# Redesigning a minibinder for a DUF2087 domain-containing protein, one step at a time

The target is a DUF2087 domain-containing protein, and the binder is a 69-residue minibinder.

Target sequence: MTLDFDRDRETVFEKHRRNDSMPGNSALKLLVLEELLDREFEVGEVYENDEFTRRIGEHFAEPIHLRRELVNFGYARYDNRENEYEVRTLELSEADVRANSHLERHAKDLGVLE

Starting binder sequence: PARPSALTVLLNLKIEQIKGDPEKADRFLAFLERQARAAAEDDGDKDASEFYASLKDRVYERLREYARQ

The predicted pose of the binder on its target:
């Protein structure tokens, strides 16, 4: 039985897209990023830098910040040799969360980790 | 189909840690309540406050479902 945030994601995303801003709250930020991924990208696909950035820019005026956030949380992997982004599935074990300082911080903010 | 949400994954990990431990469950629910109050009172963020309050209710219902099994 998995909690479901699909309606939350849609509601929060549309509000922040309309306002052209990212939420300050960490849980809401994850909702916006995940909805963006679902709207514009496919897991396992590779995108050239300009196309990756352009797709984010369909929704937000400053797509480079969101692009960095996607990489930092592990939703995308940057290949600097090819200047490309691979969109990834998140298989989040506790070890994976503790290995990523951005995810670890959010997990602590949510009370999931100490 | 949709990829699993990071929130879903993280919260399910937490629920697995606490679902057999009433003291840990109570502490987590109290933490979520405090986050809802802090978001509203300290940050003025009504959206975040409502999210945490809803999350607390959803976690509580999940823990109740486990206890009935």

The structures are computed, and so is every effect on binding, judged from how a structure predictor rated the interface; nothing here was measured.

## 1. T8S, V9Y and L32F

Does the binder carrying T8S, V9Y and L32F together lose affinity for the target? No, predicted affinity is about the same, so the starting design remains the parent.

Two of these substitutions sit on the binder's first helix. In the parent, the side chain of binder Thr8 hydrogen-bonds to the backbone of target Leu3 and rests against target Phe5. Ser8 keeps the Phe5 contact but not the hydrogen bond. Binder Val9 packs against target Leu92, whereas the larger Tyr9 makes only marginal contact with it. On the second helix, residue 32 lies at the fringe of target Leu110 both as Leu and as Phe. Elsewhere, binder Leu7 loses target Leu31, and binder Arg62 loses target Met1.

The contacts get thinner while the predicted ranking holds, and they do not explain why. With three substitutions made at once, none can be called harmless by itself.

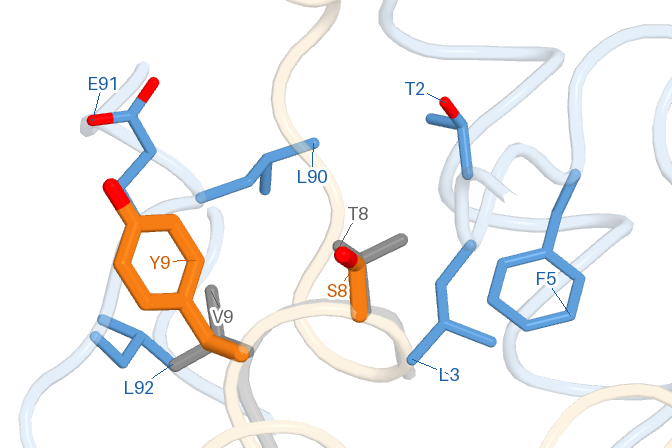
T8S and V9Y on the binder, with the old side chains in gray, the new ones in orange and target residues including Leu3, Phe5 and Leu92 in blue. The close-ups each come from a single predicted structure, whose polar contacts are dashed; the description keeps to bonds found in a majority of the models.

## 2. L7T

Does the binder bind the target better with L7T? Yes, the prediction is better binding, and L7T is carried forward into a new parent.

Position 7 is on the first helix, facing the target. Leu7 is surrounded by greasy target residues: Phe5, Ala27, Leu30, Leu31 and Leu110. Thr7 gives up most of that packing, keeps Leu110, and forms a hydrogen bond to target His106. Nearby, binder Ala6 now packs on target Leu92, Leu10 on Leu110, and Asn12 on Thr2. There are losses too: binder Arg3 leaves target Leu37, Ser5 drops its hydrogen bond to Glu34, and Phe51 leaves Leu31.

A likely reading is that a polar partner for His106 is worth more here than extra hydrophobic contact. A short side chain that is part polar and part greasy can serve both His106 and Leu110.

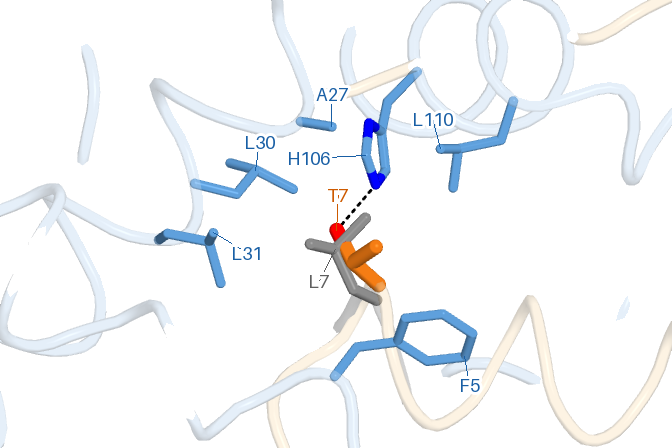
L7T on the binder's first helix, with target residues including His106, Leu110, Phe5 and Leu31.

## 3. L55F

Quick q: does L55F make the binder bind the target better? No, it is predicted to bind worse, and the parent stays as it was.

Residue 55 is on the binder's third helix, next to target Phe5. Leu55 packs on that ring, and so does Phe55, so the main contact survives the substitution. The only listed loss is at a distance, where binder Arg62 no longer packs on target Leu3.

Stacking one aromatic residue near another sounds attractive, yet the prediction does not reward it. Perhaps the bulkier ring fits less comfortably in this spot, though the contacts alone do not prove it.

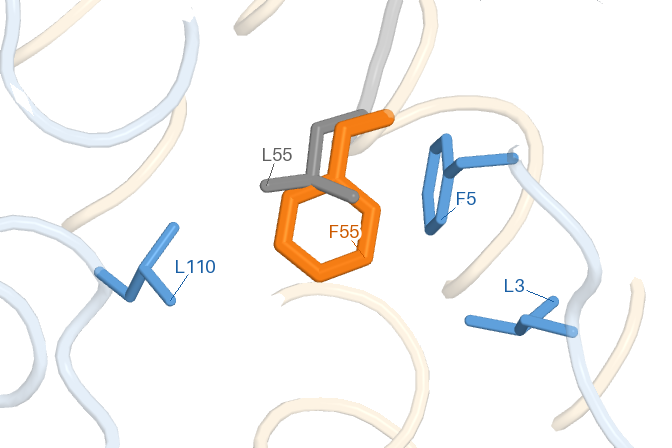
L55F on the binder's third helix, with target residues Leu3, Phe5 and Leu110.

## 4. A6N

Does the A6N variant lose affinity for the target? Yes, a large loss of affinity is predicted, and the parent keeps Ala6.

Ala6 lies near the start of the first helix. Its backbone hydrogen-bonds to target Glu34, and its small side chain packs on target Leu92. Asn6 retains both of these contacts. It even adds a hydrogen bond to target Tyr75 and packs against that residue as well.

Counting contacts would therefore suggest the opposite result, and the listed interactions do not explain the drop. One possibility is that a larger, polar side chain is costly to place beside Leu92, even with Tyr75 as a partner. The step is a useful warning that a new hydrogen bond does not guarantee a better prediction.

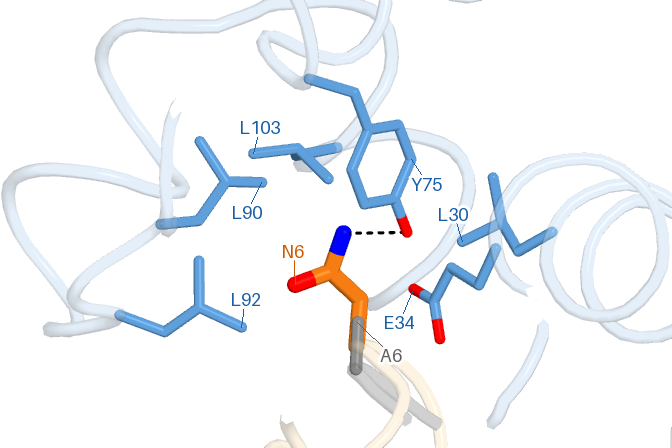
A6N on the binder's first helix, with target residues including Glu34, Tyr75 and Leu92.

## 5. T7V

Does the binder bind the target better with T7V? No, it is predicted to bind much worse, so Thr7 stays in the parent.

This substitution revisits position 7 with a side chain of nearly the same size and shape as threonine, but without the hydroxyl group. Thr7 hydrogen-bonds to target His106 and packs on target Leu110. Val7 loses the hydrogen bond and instead packs on target Phe5, Leu30, Leu31 and Leu110.

So Val7 touches more hydrophobic residues and is still predicted to do far worse. Because the two side chains are so alike in size, the missing polar group is the natural suspect, which points to the bond with His106 as the valuable feature.

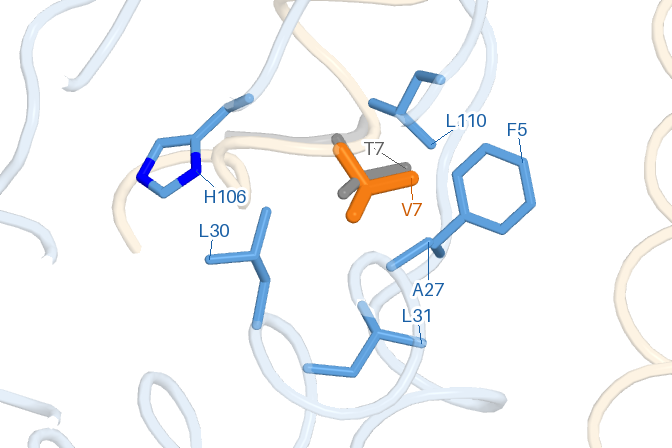
T7V on the binder's first helix, with target residues including His106, Leu110, Phe5 and Leu30.

## 6. F28V

Quick q: does F28V make the binder bind the target better? No, binding is predicted to fall sharply, and the parent is unchanged.

Phe28 belongs to the second helix, where its ring packs on target Gly111. Glycine has no side chain, so the binder has to supply the bulk at this contact. With Val28, the predicted placement is too uncertain for its contacts to be read.

Valine is still hydrophobic, so greasiness alone does not seem to be enough. The likely loss is the size and flat surface of the aromatic ring.

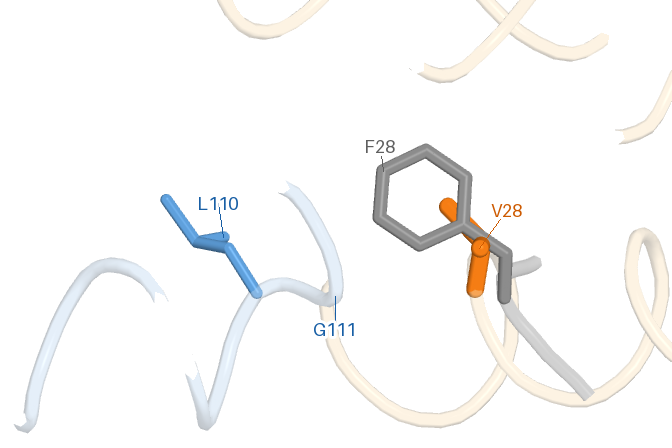
F28V on the binder's second helix, with target residues Leu110 and Gly111.

## 7. R58I

Does the R58I variant lose affinity for the target? No, predicted affinity is essentially preserved, and the parent retains Arg58.

Position 58 is on the third helix, in a mixed neighborhood. Arg58 packs on target Phe5 and forms a salt bridge with target Asp8, but it also sits close to target Arg7, which carries the same charge. Ile58 gives up all of these and packs on target Leu3 instead. Away from the site, binder Asn12 loses its contact with target Thr2.

Losing a salt bridge might be expected to hurt. Here the attraction to Asp8 may be partly offset by repulsion from Arg7, so that removing the charge costs little overall.

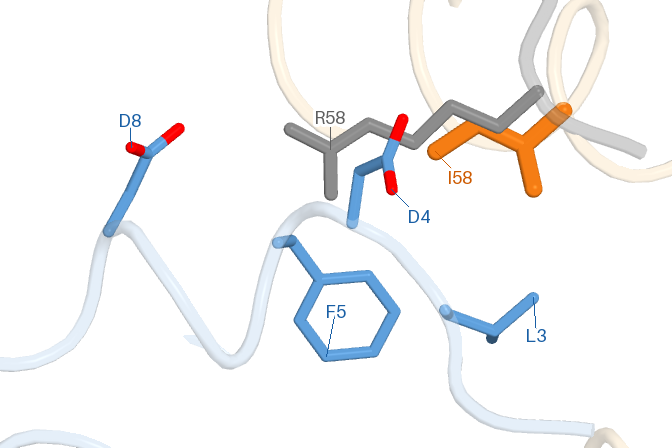
R58I on the binder's third helix, with target residues Leu3, Asp4, Phe5 and Asp8.

## 8. K14E

Does the binder bind the target better with K14E? No, much worse according to the prediction, and Lys14 remains in the parent.

Lys14 sits farther along the first helix. Its side chain hydrogen-bonds to the backbone of target Gly111 and also packs on target Val112, so it serves as both a polar and a hydrophobic partner. Glu14 leaves the complex without a trustworthy predicted arrangement, so no replacement contacts can be described.

The substitution reverses the charge and shortens the side chain. Either change could plausibly spoil the interaction with Gly111, and this step does not separate them.

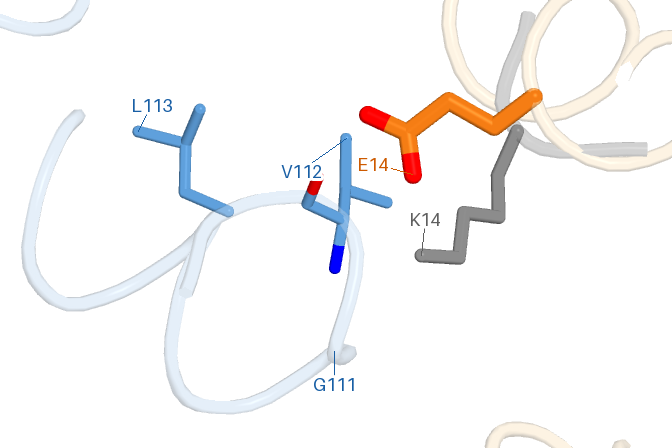
K14E laid onto the earlier design's pose, with target residues Gly111, Val112 and Leu113.

## 9. T7R, K14S and F31M

Quick q: do T7R, K14S and F31M together make the binder bind the target better? No, predicted binding is far worse, and none of the three is kept.

In the parent, binder Thr7 hydrogen-bonds to target His106 and packs on Leu110. Binder Lys14 hydrogen-bonds to the backbone of target Gly111 and packs on Val112. Binder Phe31, on the second helix, packs on target Asp109, Leu110 and Gly111. The triple variant has no reliable predicted pose, so the fate of each contact is unknown.

All three substitutions touch the same stretch of the target at once, and the blame cannot be divided among them. The single changes T7V and K14E were each predicted to be very damaging, so trouble at positions 7 and 14 is unsurprising. F31M remains untested by itself.

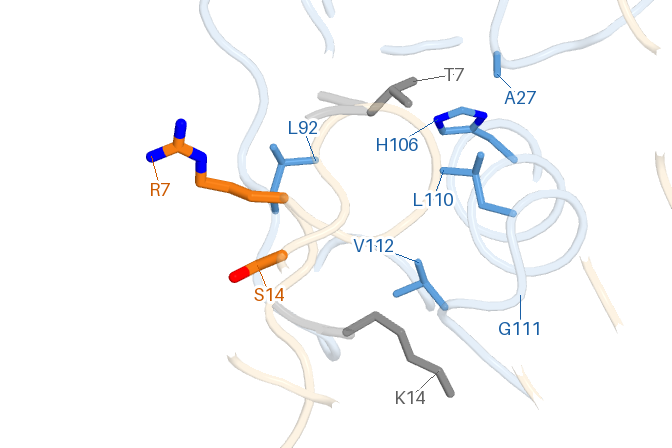
T7R and K14S laid onto the earlier design's pose, with target residues including His106, Leu110, Gly111 and Val112.

## 10. R3W, K14Q and R58W

Does the variant with R3W, K14Q and R58W lose affinity for the target? Yes, a large loss is predicted, and the parent is retained.

Binder Arg3, in the loop before the first helix, makes only slight contact with target Asp6, Arg9, Val43 and Thr89. Trp3 packs on target Phe5. Gln14 still packs on target Val112 but lacks the hydrogen bond that Lys14 makes to the backbone of Gly111. Trp58 finds no lasting partner, where Arg58 had Phe5 and Asp8.

The whole binder also shifts. Binder Ala2 gains target Asp6, and Pro4 gains Leu30 and Leu31, while Ala6 loses both its backbone hydrogen bond to Glu34 and its packing on Leu92. Val9 loses Leu92 as well. Two bulky tryptophans may have encouraged the shift, but the combined step cannot show which substitution matters most.

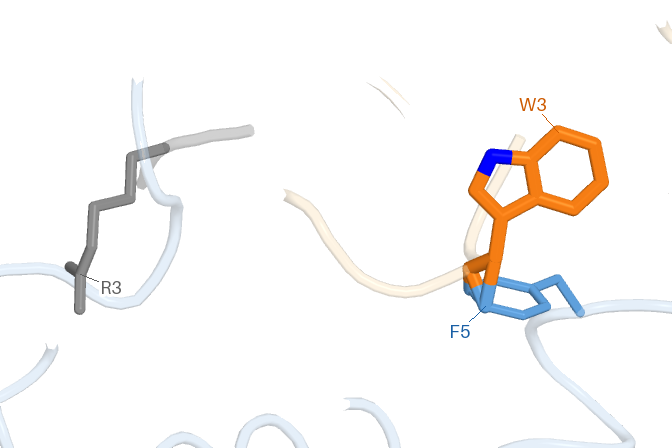
R3W in its new pose with the old binder laid onto it, and target residue Phe5.

## 11. L10Q

Does the binder bind the target better with L10Q? No, it is predicted to bind far worse, and Leu10 stays.

Leu10 is on the first helix and packs on target Leu110 and Val112, both hydrophobic. Gln10 is similar in length but ends in a polar group. Its predicted placement is not dependable enough to say what it touches.

The simplest inference is chemical mismatch: a polar side chain gains little among greasy neighbors and pays for leaving water.

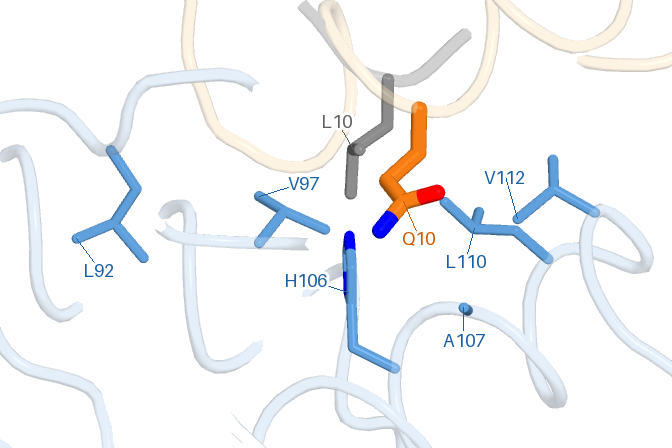
L10Q on the binder's first helix, with target residues including Val97, Ala107, Leu110 and Val112.

## 12. F51Y

Quick q: does F51Y make the binder bind the target better? Yes, predicted binding goes up, and the new parent carries F51Y along with L7T.

Residue 51 is on the third helix. Phe51 packs on target Ala27 and Leu28. Tyr51 keeps both and adds target Leu31. The change has a price elsewhere, since binder Asn12 loses its packing on target Thr2 and Leu3 and its side chain's hydrogen bond to the backbone of Leu3.

Tyrosine retains the aromatic ring and adds a hydroxyl group, though no new hydrogen bond to the target is seen. The fuller hydrophobic contact may account for the gain, with some doubt given what Asn12 gives up.

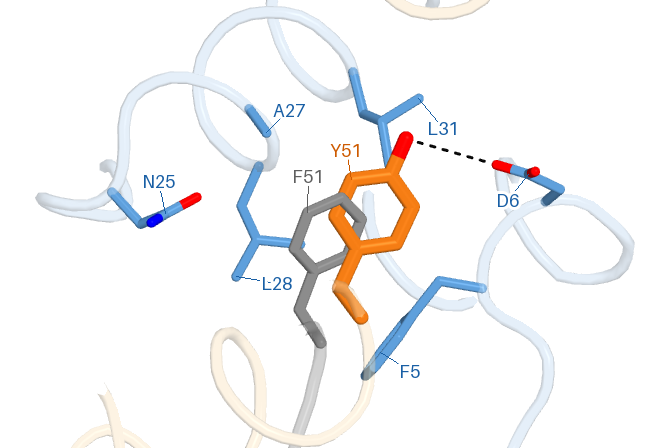
F51Y on the binder's third helix, with target residues including Ala27, Leu28 and Leu31.

## 13. D47Q

Does the D47Q variant lose affinity for the target? No, affinity is predicted to be about the same, and the parent keeps Asp47.

Asp47, on the third helix, forms a salt bridge with target Lys15. Gln47 has no charge to offer, but it is longer. It packs on target Lys15 and Leu28 and hydrogen-bonds to target His16. Farther away, binder Thr8 gains a hydrogen bond to the backbone of target Phe5, while Asn12 packs on Thr2 and hydrogen-bonds to the backbone of Leu3.

The new contacts probably compensate for the lost charge pair. The salt bridge looks useful but replaceable.

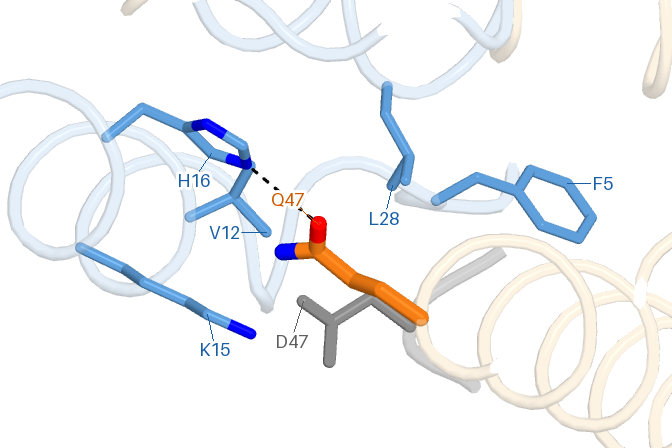
D47Q on the binder's third helix, with target residues including Lys15, His16 and Leu28.

## 14. L10M

Does the binder bind the target better with L10M? No, about the same is predicted, so Leu10 remains in the parent.

This is the same first-helix position as in L10Q, now with another hydrophobic side chain. Leu10 packs on target Ala107, Leu110 and Val112. Met10 keeps all three and reaches target Val97 and His106 too.

The additional contacts bring no predicted gain. Methionine is close to leucine in size and greasiness, which may be why it substitutes without harm.

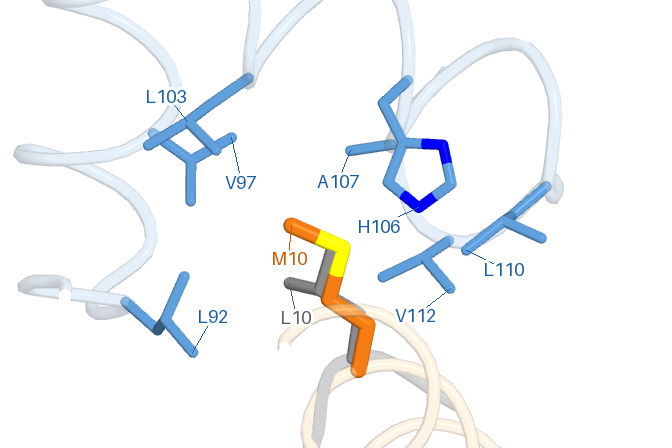
L10M on the binder's first helix, with target residues including Val97, His106, Ala107, Leu110 and Val112.

## 15. L55I, R58H and R68A

Quick q: do L55I, R58H and R68A together make the binder bind the target better? Yes, binding is predicted to improve, and all three join L7T and F51Y in the new parent.

All three are on the third helix. In the current parent, binder Leu55 only grazes target Leu110, while Ile55 packs on target Phe5. Binder Arg58 is at the margin of target Asp6, while His58 packs on target Asp4 and Phe5, and its side chain hydrogen-bonds to the backbone of Asp4. Residue 68 has no steady target contact either as Arg or as Ala.

The new contacts at 55 and 58 make a plausible source of the gain, since both engage Phe5. The substitutions arrived together, however, so their separate contributions are unknown.

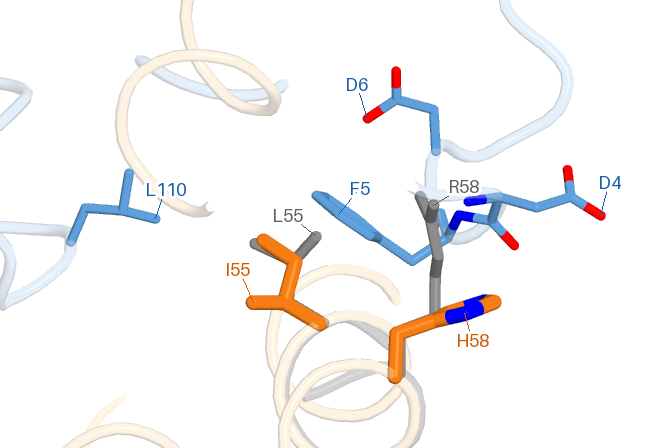
R58H and L55I on the binder's third helix, with target residues Asp4, Phe5, Asp6 and Leu110.

## 16. F28T

Does the F28T variant lose affinity for the target? Yes, much of it according to the prediction, and Phe28 stays in the parent.

The second-helix position beside target Gly111 is tried again. Phe28 packs its ring there. Thr28 is smaller and partly polar, and the resulting complex has no pose firm enough to interpret.

Val28 and Thr28 are similar in size and differ in polarity, yet both are predicted to be very poor. What they share is the loss of the large aromatic ring, which is the likelier reason.

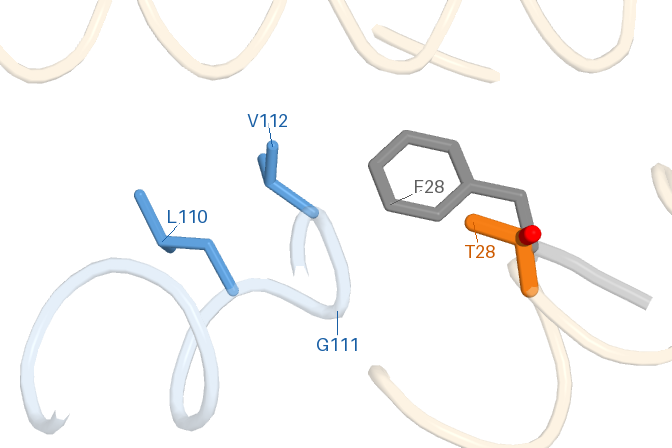
F28T on the binder's second helix, with target residues Leu110, Gly111 and Val112.

## 17. R3A, P4L and L10H

Does the binder bind the target better with R3A, P4L and L10H? No, far worse is the prediction, and the parent is unchanged.

Binder Arg3 packs on target Val43 from the loop before the first helix, and its neighbor Pro4 is only slightly in touch with target Thr2. Binder Leu10 packs on target Leu92, Ala107, Leu110 and Val112. The variant's predicted pose is too unsure to reveal what Ala3, Leu4 or His10 would do.

His10 puts a polar ring into a hydrophobic setting, and L10Q already fared very badly there. That makes L10H a reasonable suspect, but the step does not isolate it from the two loop changes.

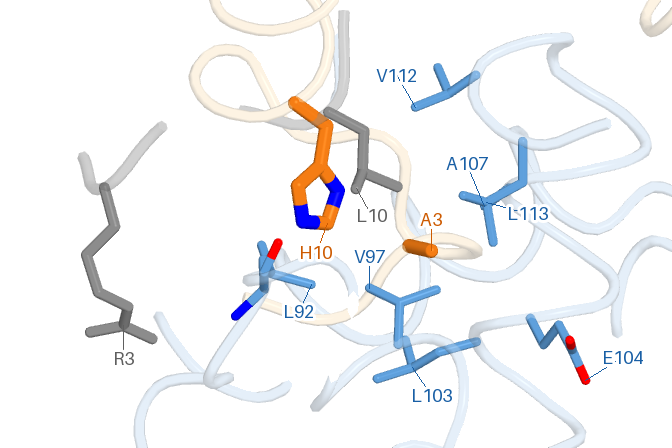
L10H and R3A laid onto the earlier design's pose, with target residues including Val97, Ala107 and Val112.

## 18. T7A

Quick q: does T7A make the binder bind the target better? No, it is predicted to bind much worse, and Thr7 is kept.

Thr7 hydrogen-bonds to target His106 and packs on target Leu110. Ala7 is too short to do either well, and has only glancing contact with target Phe5, Glu34, His106 and Leu110. Elsewhere one bond is traded for another: binder Tyr52 gains a hydrogen bond to the backbone of target Asp109, while Gln35 loses its own to the same residue.

Val7 had plenty of packing and no hydrogen bond; Ala7 has neither. The shared loss is again the polar link to His106, the most consistent explanation for both.

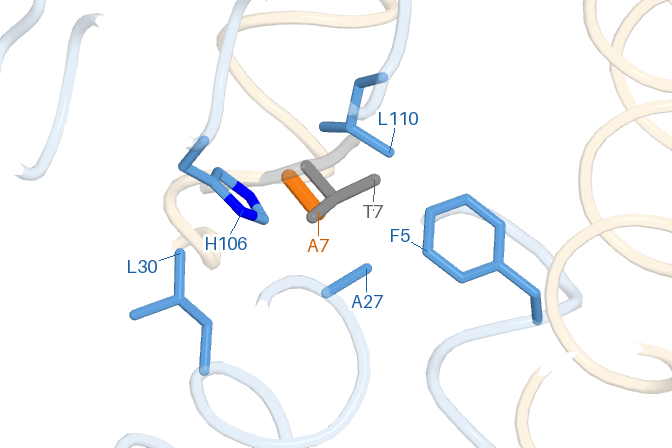
T7A on the binder's first helix, with target residues including His106, Leu110 and Phe5.

## 19. A6E, L10F and D47G

Does the variant with A6E, L10F and D47G lose affinity for the target? Yes, a large loss is predicted, and the parent stands.

In the parent, the backbone of binder Ala6 hydrogen-bonds to target Glu34, binder Leu10 packs on target Leu92, Ala107, Leu110 and Val112, and binder Asp47 forms its salt bridge with target Lys15. No dependable pose is predicted for the variant, so its new contacts cannot be listed.

Glu6 would bring a negative charge near the negative Glu34, a plausible source of repulsion. Phe10 is bulkier than leucine, and Gly47 has no side chain to meet Lys15. The three effects cannot be separated here.

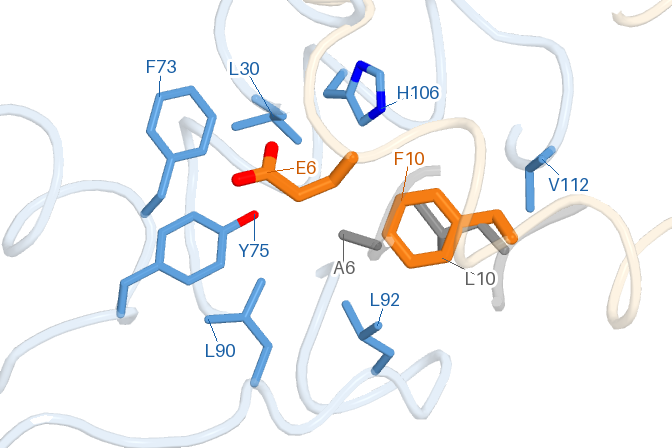
A6E and L10F laid onto the earlier design's pose, with target residues including Leu30, Tyr75, Leu92 and Val112.

## The best design and what this target wants

The best design carries L7T, F51Y, L55I, R58H and R68A, and its predicted binding is far better than that of the starting binder.

Final binder sequence: PARPSATTVLLNLKIEQIKGDPEKADRFLAFLERQARAAAEDDGDKDASEYYASIKDHVYERLREYAAQ

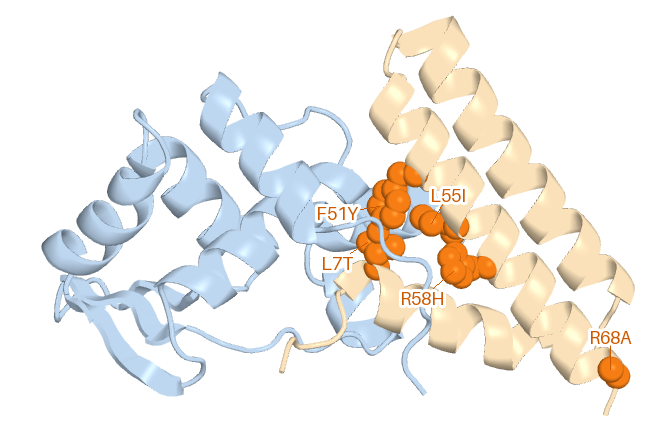
The whole final complex, with the target in pale blue, the binder in pale orange and the side chains that differ from the start as orange spheres.

The predictions favor a binder whose first helix mixes polar and greasy side chains with care. Position 7 wants threonine, which pairs with target His106 while touching Leu110; leucine, valine and alanine all fare worse there. Position 10 wants a flexible hydrophobic side chain such as leucine or methionine among target Ala107, Leu110 and Val112, and glutamine should be avoided. Position 14 favors lysine, which reaches the backbone of target Gly111. Glutamate fails there alone, while serine and glutamine were tried only in failing combinations. Position 6 favors small alanine over asparagine, for reasons the contacts leave open.

On the second helix, position 28 needs the full ring of phenylalanine against target Gly111, since valine and threonine both fall far short. Phe31 packs close by, but its importance has not been isolated.

The third helix is more forgiving. Tyrosine is favored at position 51, against target Ala27, Leu28 and Leu31. At position 47, aspartate and glutamine are predicted to be about equal. Isoleucine at 55 and histidine at 58 look promising near target Phe5 and Asp4, but they were tested only together, while phenylalanine at 55 is disfavored.

The broader lesson is to match the character of each contact before adding more of them. Several variants here gain contacts and are still predicted to bind no better, or much worse.